# Fitting a nanobody to a charged helix and its neighboring strand

How can one binder satisfy acidic and basic side chains crowded along a helix, a greasy patch beside them, and the exposed backbone of a strand? That is the problem posed by this site on an Arm DNA-binding domain-containing protein from Pseudomonadota. Every structure and every effect on binding described here is predicted by computation, not measured.

Target sequence: MLNDAKLRGAKPRDKAYKLTDSHRLYLEVKPSGGKLWRWNYSYDGKQKSMNFGIYPMVSLLDARTKRDEAYAVLC

Starting nanobody: QVQLVESGGGLVQPGGSLRLSCAASGIDISINSMGWYRQAPGKQRELVARSLVSGSTEYADSVKGRFTISRDNDKSTVYLQMNSLKPEDTAVYYCNIWYINRRLNSALDSWGQGTQVTVSS

The two are predicted to dock like this:
Amino acid sequence: MLNDAKLRGAKPRDKAYKLTDSHRLYLEVKPSGGKLWRWNYSYDGKQKSMNFGIYPMVSLLDARTKRDEAYAVLC
Amino acid sequence: QVQLVESGGGLVQPGGSLRLSCAASGIDISINSMGWYRQAPGKQRELVARSLVSGSTEYADSVKGRFTISRDNDKSTVYLQMNSLKPEDTAVYYCNIWYINRRLNSALDSWGQGTQVTVSS
């Protein structure tokens, strides 16, 4: 489970890496320092990934809300 | 082309009330989550209230009991009733809607232009 301290404190590295929340939601931290919310899901038997926007404009609460509502619509 | 137009902002004394409106076009608000955010000078934009597709509502702790979000789906409009206003409520208030675009594989956000609320004696 993520919290704001982990999100704000996440520093860029040489390669992109993930900070995982629950239910396949994660924050991708890019080498540029950009922090992008992504959500992994299955649809029609295919694995897909959805962009939920950029932290901090999209907060942890916002991203979790997007995940739950996207799951209800798509799954 | 989703468009959101806020109105109802203005100058009000502490303890007063305002009702903000957000008219949406180009989208069916009955199947999309909508919310109100605000940004004071020098601060980050913050959630004020959100109306979820499920029918649930969420409020920032600082506005609970004073602000109420509501919808009129027939008019494609979302409202924010603001009672017992305080100087710290002074900000530009933005309407937000988010929606899934399956071709872009994204949950996109659209924002209004903002409406200024000033609470001052």
């Amino acid at each position: 489970m993520l919290n704001d301290a982990k999100l704000r404190g996440a520093k860029p590295r040489d390669k992109a890496y993930k900070l995982t929340d629950s239910h396949r939601l994660y924050l991708e931290v890019k080498p540029s320092g950009g922090k992008l919310w992504r959500w992994n899901y299955s649809y029609d038997g295919k694995q897909k990934s959805m962009n939920f926007g950029i932290y901090p404009m999209v907060s942890l609460l916002d991203a979790r809300t997007k995940r739950d509502e996207a799951y209800a619509v798509l799954c | 082309q989703v468009q959101l137009v806020e109105s109802g902002g203005g100058l009000v004394q502490p303890g007063g009330s305002l009702r903000l409106s957000c008219a949406a076009s180009g989208i069916d608000i009955s199947i999309n989550s909508m919310g109100w955010y605000r940004q004071a000078p020098g601060k980050q934009r913050e959630l004020v209230a959100r109306s979820l597709v499920s029918g649930s509502t969420e409020y920032a702790d600082s506005v609970k009991g004073r602000f109420t979000i509501s919808r009129d789906n027939d008019k494609s409009t979302v409202y924010l009733q603001m009672n017992s206003l305080k100087p710290e409520d002074t900000a530009v208030y933005y309407c937000n809607i988010w929606y899934i675009n399956r071709r872009l594989n994204s949950a996109l956000d659209s924002w209004g232009q903002g409406t200024q609320v000033t609470v001052s004696s």

Residues are numbered sequentially along each chain, not by an antibody convention. The target's helix carries D62, T65, K66 and E69, followed by the nonpolar A70, V73 and L74, while the strand includes M50, N51 and F52. Each variant is built on the running best and compared with it, and substitutions always refer to the binder.

## 1. What does L52Y/N105F/A107I do?

In CDR2, L52 rests against the target's E69. In CDR3, N105 and A107 pair their backbones with target N51. N105 also hydrogen-bonds to target Y41, while A107 touches target F52 and bonds through its backbone to K66.

The variant ranks lower and is dropped. It has no reliable pose; the larger side chains may crowd the strand pairing, but no single substitution can be blamed.

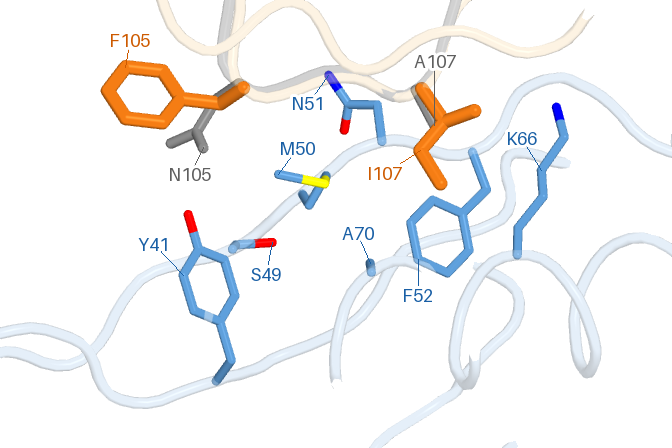
A107I and N105F near target Y41, N51, F52 and K66, with old side chains gray, new ones orange and target residues blue. Throughout, dashed lines are the polar contacts of just the one model drawn; the description keeps to bonds found in a majority of the models.

## 2. How does W98R fare on the helix?

W98, in CDR3, lies against the target's K66 and E69 and hydrogen-bonds to E69.

The ranking hardly moves, so tryptophan stays. Arginine forms salt bridges with target D62 and E69 but sits near the like-charged K66. Binder R50 loses its bridge to D62, and L52 and V53 lose hold of E69, so gains and losses probably cancel.

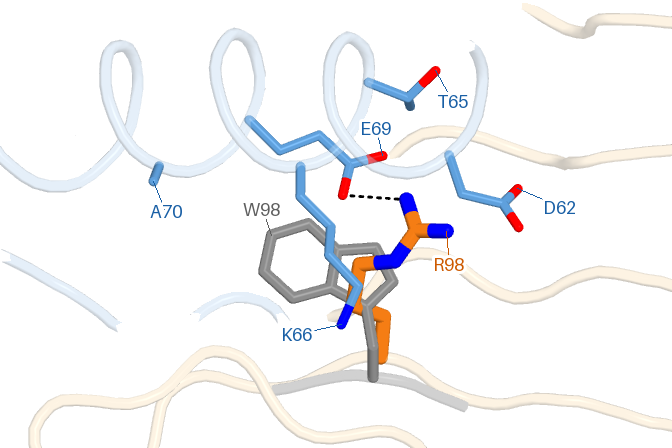
W98R beside target D62, K66 and E69.

## 3. What happens with the polar substitution I100T?

I100, in CDR3, sits on the target's greasy patch of M50, A70, V73 and L74.

The score is about level, and I100 remains. Threonine makes no lasting contact, and binder R102 leaves target Y43. New packing by binder W98 on target D62, and W111 on target M57, may compensate.

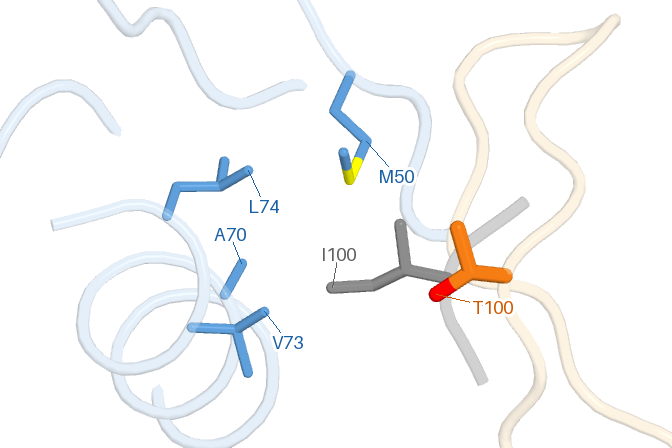
I100T facing target M50, A70, V73 and L74.

## 4. And with the nonpolar I100V?

Valine is one carbon short of the isoleucine covering that patch.

The modelled interaction gets weaker, and the variant is set aside. Valine reaches target M50, A70 and V73 but not L74, and binder S33 and W98 lose their hydrogen bonds to E69. Since threonine is tolerated with less contact still, lost packing alone does not explain this.

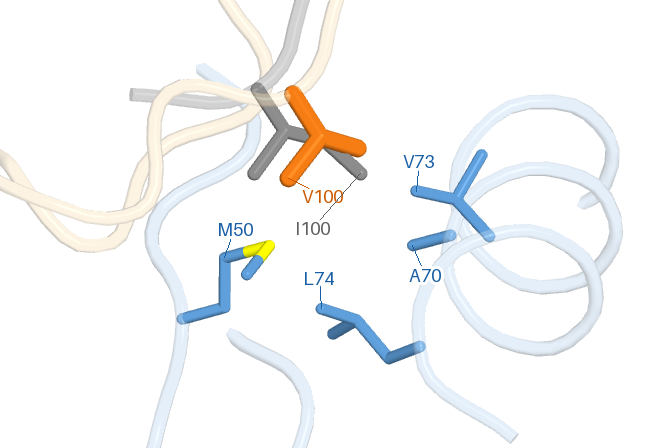
I100V at the patch of target M50, A70, V73 and L74.

## 5. How does CDR3 respond to R102I/N105D/A107P?

R102 hydrogen-bonds to the target's Y43 and leans on Y43 and L74. N105 and A107 hold the backbone of target N51.

This variant is predicted to bind far worse and is discarded. No dependable pose emerges. Proline lacks the backbone NH used in strand pairing, which makes it a suspect, though the other substitutions may contribute.

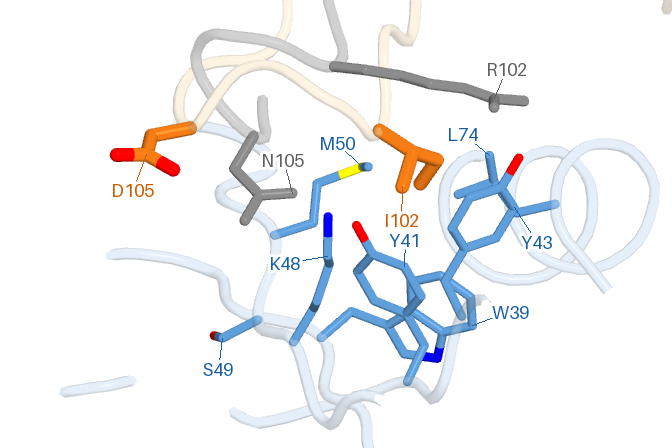
R102I and N105D, overlaid on the earlier pose, near target Y41, Y43 and L74.

## 6. What comes of the charge reversal E58K?

E58, in CDR2, only grazes the target's T65.

The variant ranks higher and becomes the running best. Lysine hydrogen-bonds to T65, and binder W98 now packs on target D62. Several contacts go: binder R50 to D62, W98's hydrogen bond to E69, and R102 to L74. A positive charge plausibly suits this acid-bearing helix better than a negative one.

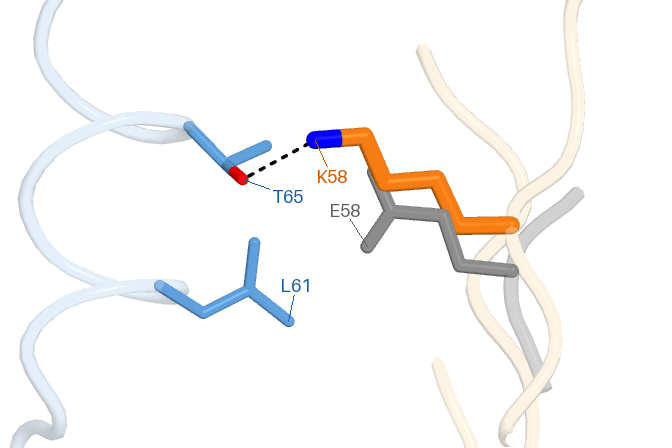
E58K next to target L61 and T65.

## 7. What is the effect of S106P?

S106 lies between the strand-pairing residues of CDR3, just brushing the target's M50 and N51.

The modelled interaction gets much weaker, so serine stays. The pose is uncertain. Proline's ring restricts the backbone and may keep this stretch from lining up with the target's strand.

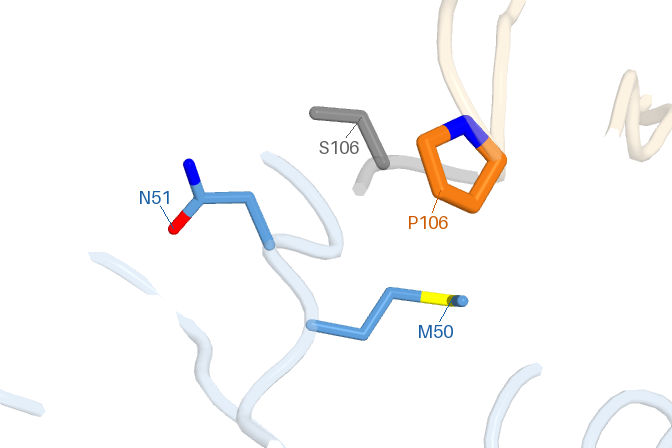
S106P, overlaid on the earlier pose, beside target M50 and N51.

## 8. How does W98R behave alongside K58?

In the running best, W98 lies across the target's D62, T65 and K66.

The variant is far inferior by the score and is not kept. Without a trustworthy pose, contacts cannot explain why. The same substitution is neutral alongside binder E58, so its effect appears to depend on its surroundings.

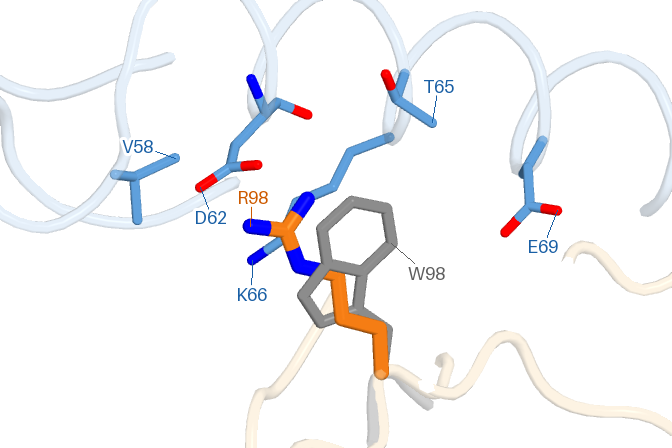
W98R, overlaid on the earlier pose, near target D62, T65, K66 and E69.

## 9. What does S33K do opposite an acid?

S33, in CDR1, hydrogen-bonds to the target's E69.

The variant ranks far lower and is dropped. Lysine could in principle form a salt bridge, but no convincing pose is found. Its long chain may not fit where serine does.

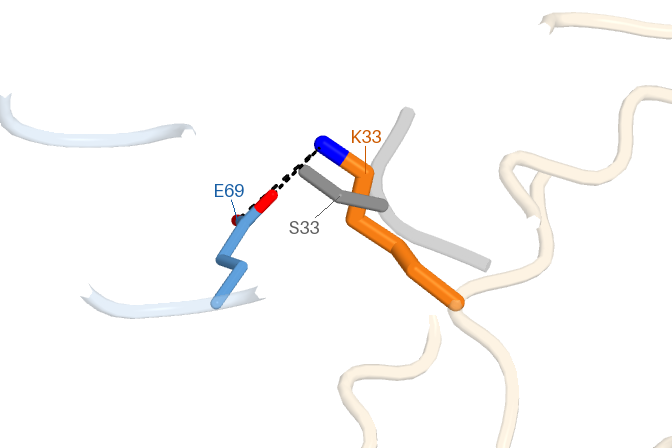
S33K near target E69.

## 10. What about the uncharged S33Q?

Glutamine replaces the serine hydroxyl that bonds to target E69 with an amide on a longer arm.

Predicted binding is much worse, and S33 is retained. The binder again has no settled placement, which suggests that lysine's charge is not the whole difficulty.

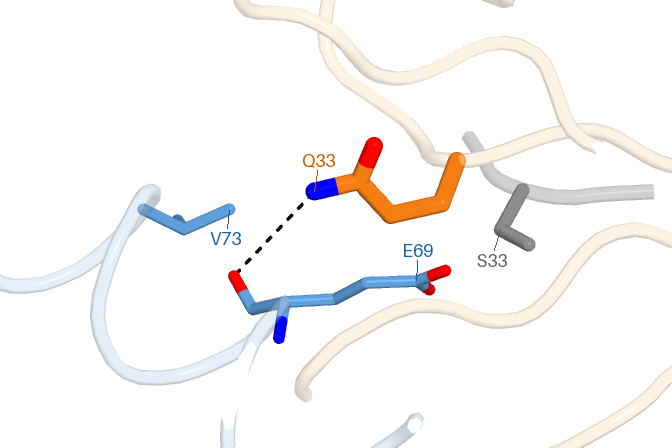
S33Q with target E69 and V73.

## 11. And the smaller S33A?

Alanine simply removes the hydroxyl that serine offers target E69.

The variant ranks far lower and is rejected. Alanine scarcely reaches E69. Binder R50 and W98 engage that acid, but V53 loses its backbone bond to it, and framework residue Y37 loses target D62. With crowding unlikely, the hydroxyl itself seems to help position the binder.

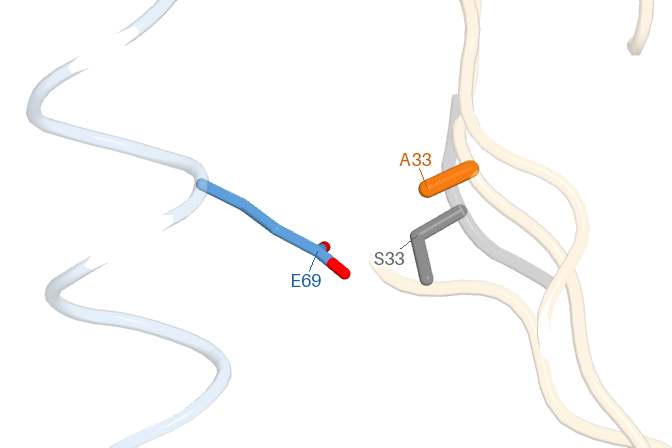
S33A opposite target E69.

## 12. What does W98R/S106A/A107M do?

W98 covers the target's D62, T65 and K66, and S106 brushes M50 and N51. A107 touches target F52 and makes backbone bonds to N51 and K66.

The modelled interaction gets stronger, and all three substitutions enter the running best. R98 bridges to target D62 and E69 despite nearby K66, and A106 packs on N51. M107 keeps the backbone bonds while spreading across target F52, K66, E69 and A70. Binder R50 also bridges to E69, as V53 lets go of it.

W98R alone ranks far lower on this background, so one or both of its companions make the difference. Methionine may help by filling the space between strand and helix.

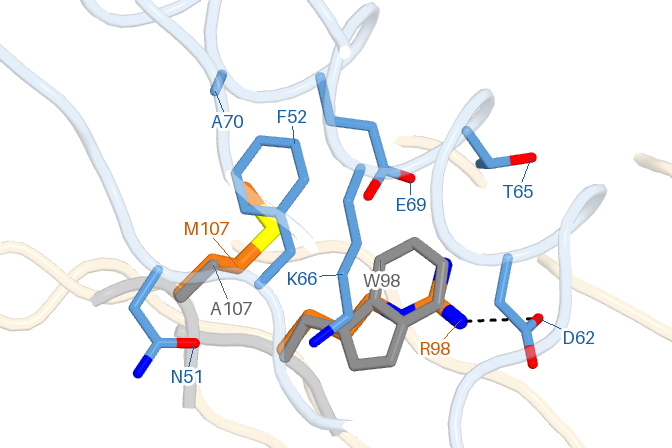
A107M and W98R among target N51, F52, D62, K66, E69 and A70.

## 13. How does L52F change things?

The binder's L52 packs against the target's E69.

The variant is superior by the score and becomes the running best. Phenylalanine covers both T65 and E69, and its broad ring probably fits the helix surface more fully. Binder K58 now rests on target L61 and R98 hydrogen-bonds to T65, while R50 gives up its bridge to E69.

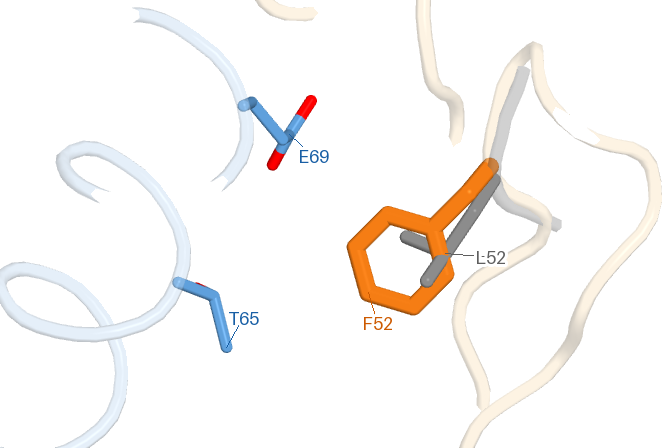
Binder L52F against target T65 and E69.

## 14. What follows from R98S?

R98 forms salt bridges with the target's D62 and E69, hydrogen-bonds to T65 and the backbone of D62, and lies against K66.

The variant is predicted to bind far worse, so arginine stays. Serine hardly reaches K66 and E69. Binder Y37 loses D62 and M107 loses its backbone bond to K66, though R50 regains E69. Serine is probably too short to span the helix as arginine or tryptophan can.

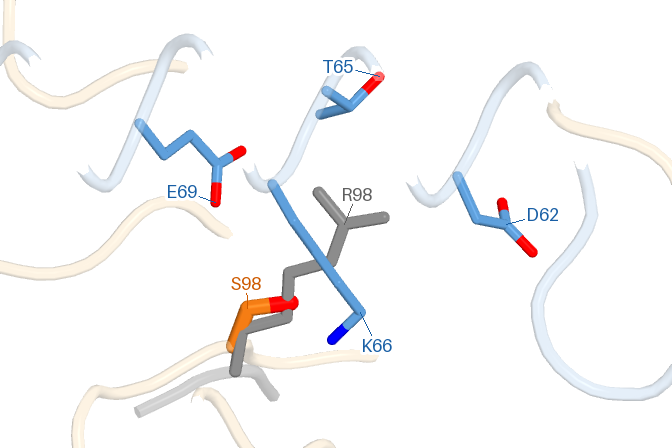
R98S facing target D62, T65, K66 and E69.

## 15. How does S33I/R98V/M107F fare?

S33 bonds to the target's E69, R98 bridges D62 and E69, and M107 lies between target F52 and the helix.

The variant ranks far lower and is discarded. No credible pose results. Removing polar partners of the target's acids is a likely cause, but the role of F107 cannot be separated out.

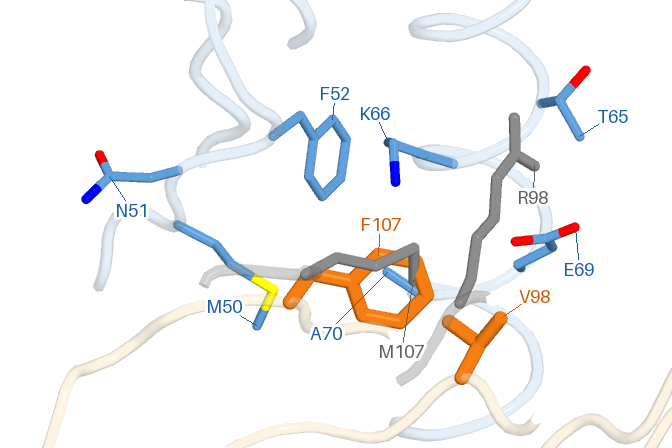
M107F and R98V near target F52, T65, K66 and E69.

## 16. What does R102V do at the edge of the site?

By now R102 makes only glancing contact with the target's Y43 and L74.

The modelled interaction gets much weaker, and R102 remains. Valine packs on Y43, but binder N105 loses a bond to the backbone of target S49. Binder R98 releases target T65, and K58 shifts from L61 to T65. These changes hardly explain so large a drop; an effect on loop shape is possible.

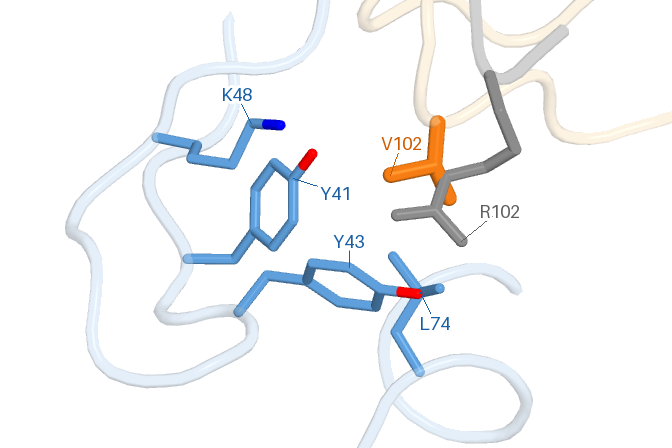
R102V near target Y43 and L74.

## 17. And what does R102E do?

Glutamate reverses the charge of the arginine that skims target Y43 and L74.

This variant is inferior by the score, less severely than with valine, and is also dropped. E102 finds no stable partner, and binder R98 again loses its bond to T65. Arginine may support the interface indirectly, since its own contacts are slight.

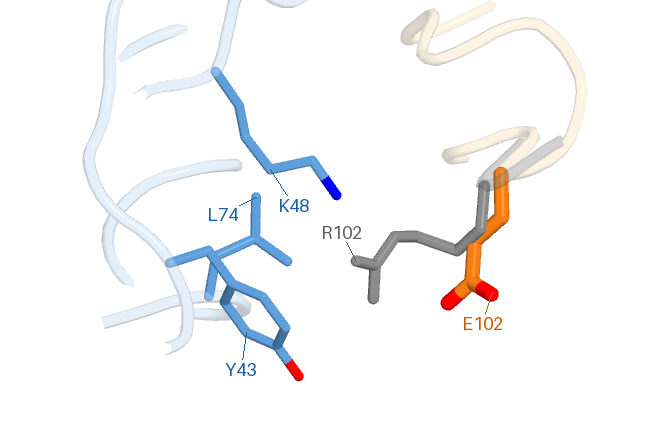
R102E near target Y43, K48 and L74.

## 18. What is the effect of S33N?

Asparagine puts a short amide in place of the hydroxyl bonded to target E69.

The variant ranks far lower, leaving serine in place. Its pose is unresolved. Taken with the other substitutions here, this suggests that the position needs both small size and a hydrogen-bonding group.

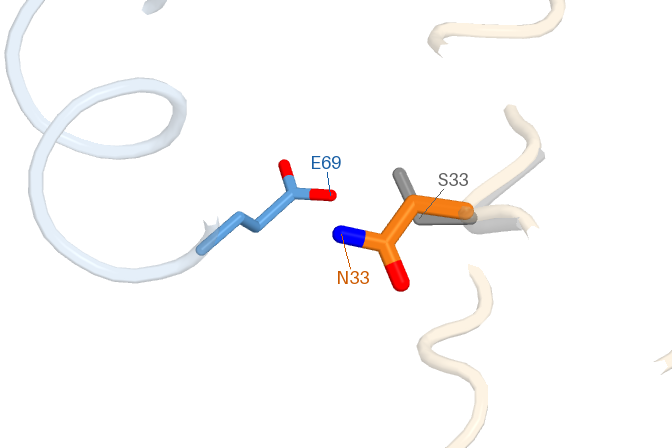
S33N, overlaid on the earlier pose, beside target E69.

## 19. How does K58Q compare?

K58 rests on the target's L61.

Predicted binding is essentially unchanged, and lysine is kept. Glutamine only grazes L61 and T65. The earlier gain from E58K may therefore owe more to removing an acid than to adding a base.

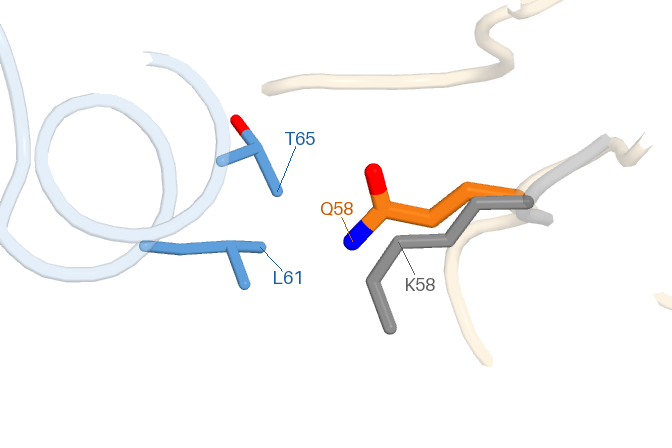
K58Q beside target L61 and T65.

## What does this target want from a binder?

The best design overall comes from variant 13 and carries L52F/E58K/W98R/S106A/A107M. It ranks far above the start, and its interface is predicted with confidence.

Final nanobody: QVQLVESGGGLVQPGGSLRLSCAASGIDISINSMGWYRQAPGKQRELVARSFVSGSTKYADSVKGRFTISRDNDKSTVYLQMNSLKPEDTAVYYCNIRYINRRLNAMLDSWGQGTQVTVSS

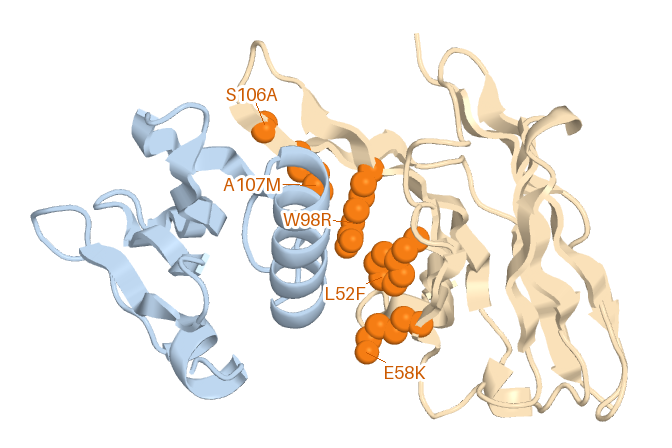
The whole final complex, with the target pale blue, the binder pale orange and side chains that differ from the start as orange spheres.

On the helix, the predictions favor a polar partner for each charge: binder S33 for target E69, Y37 for D62, D109 for K66, and R98 spanning D62 and E69. Y37 and D109 are never varied, and arginine at 98 ranks higher only together with A106 and M107. Phenylalanine suits binder position 52, and lysine or glutamine suits 58.

Along the strand, the favored design pairs the backbones of binder N105 and M107 with target N51, with a small alanine between them and methionine's flexible chain reaching the helix. Binder I100 covers target M50 and V73, although threonine is tolerated there, and arginine is preferred at 102.

The predictions argue against replacing S33, putting proline in the strand-pairing stretch, or shortening residue 98. They also disfavor glutamate at 58 or 102 and valine at 100 or 102.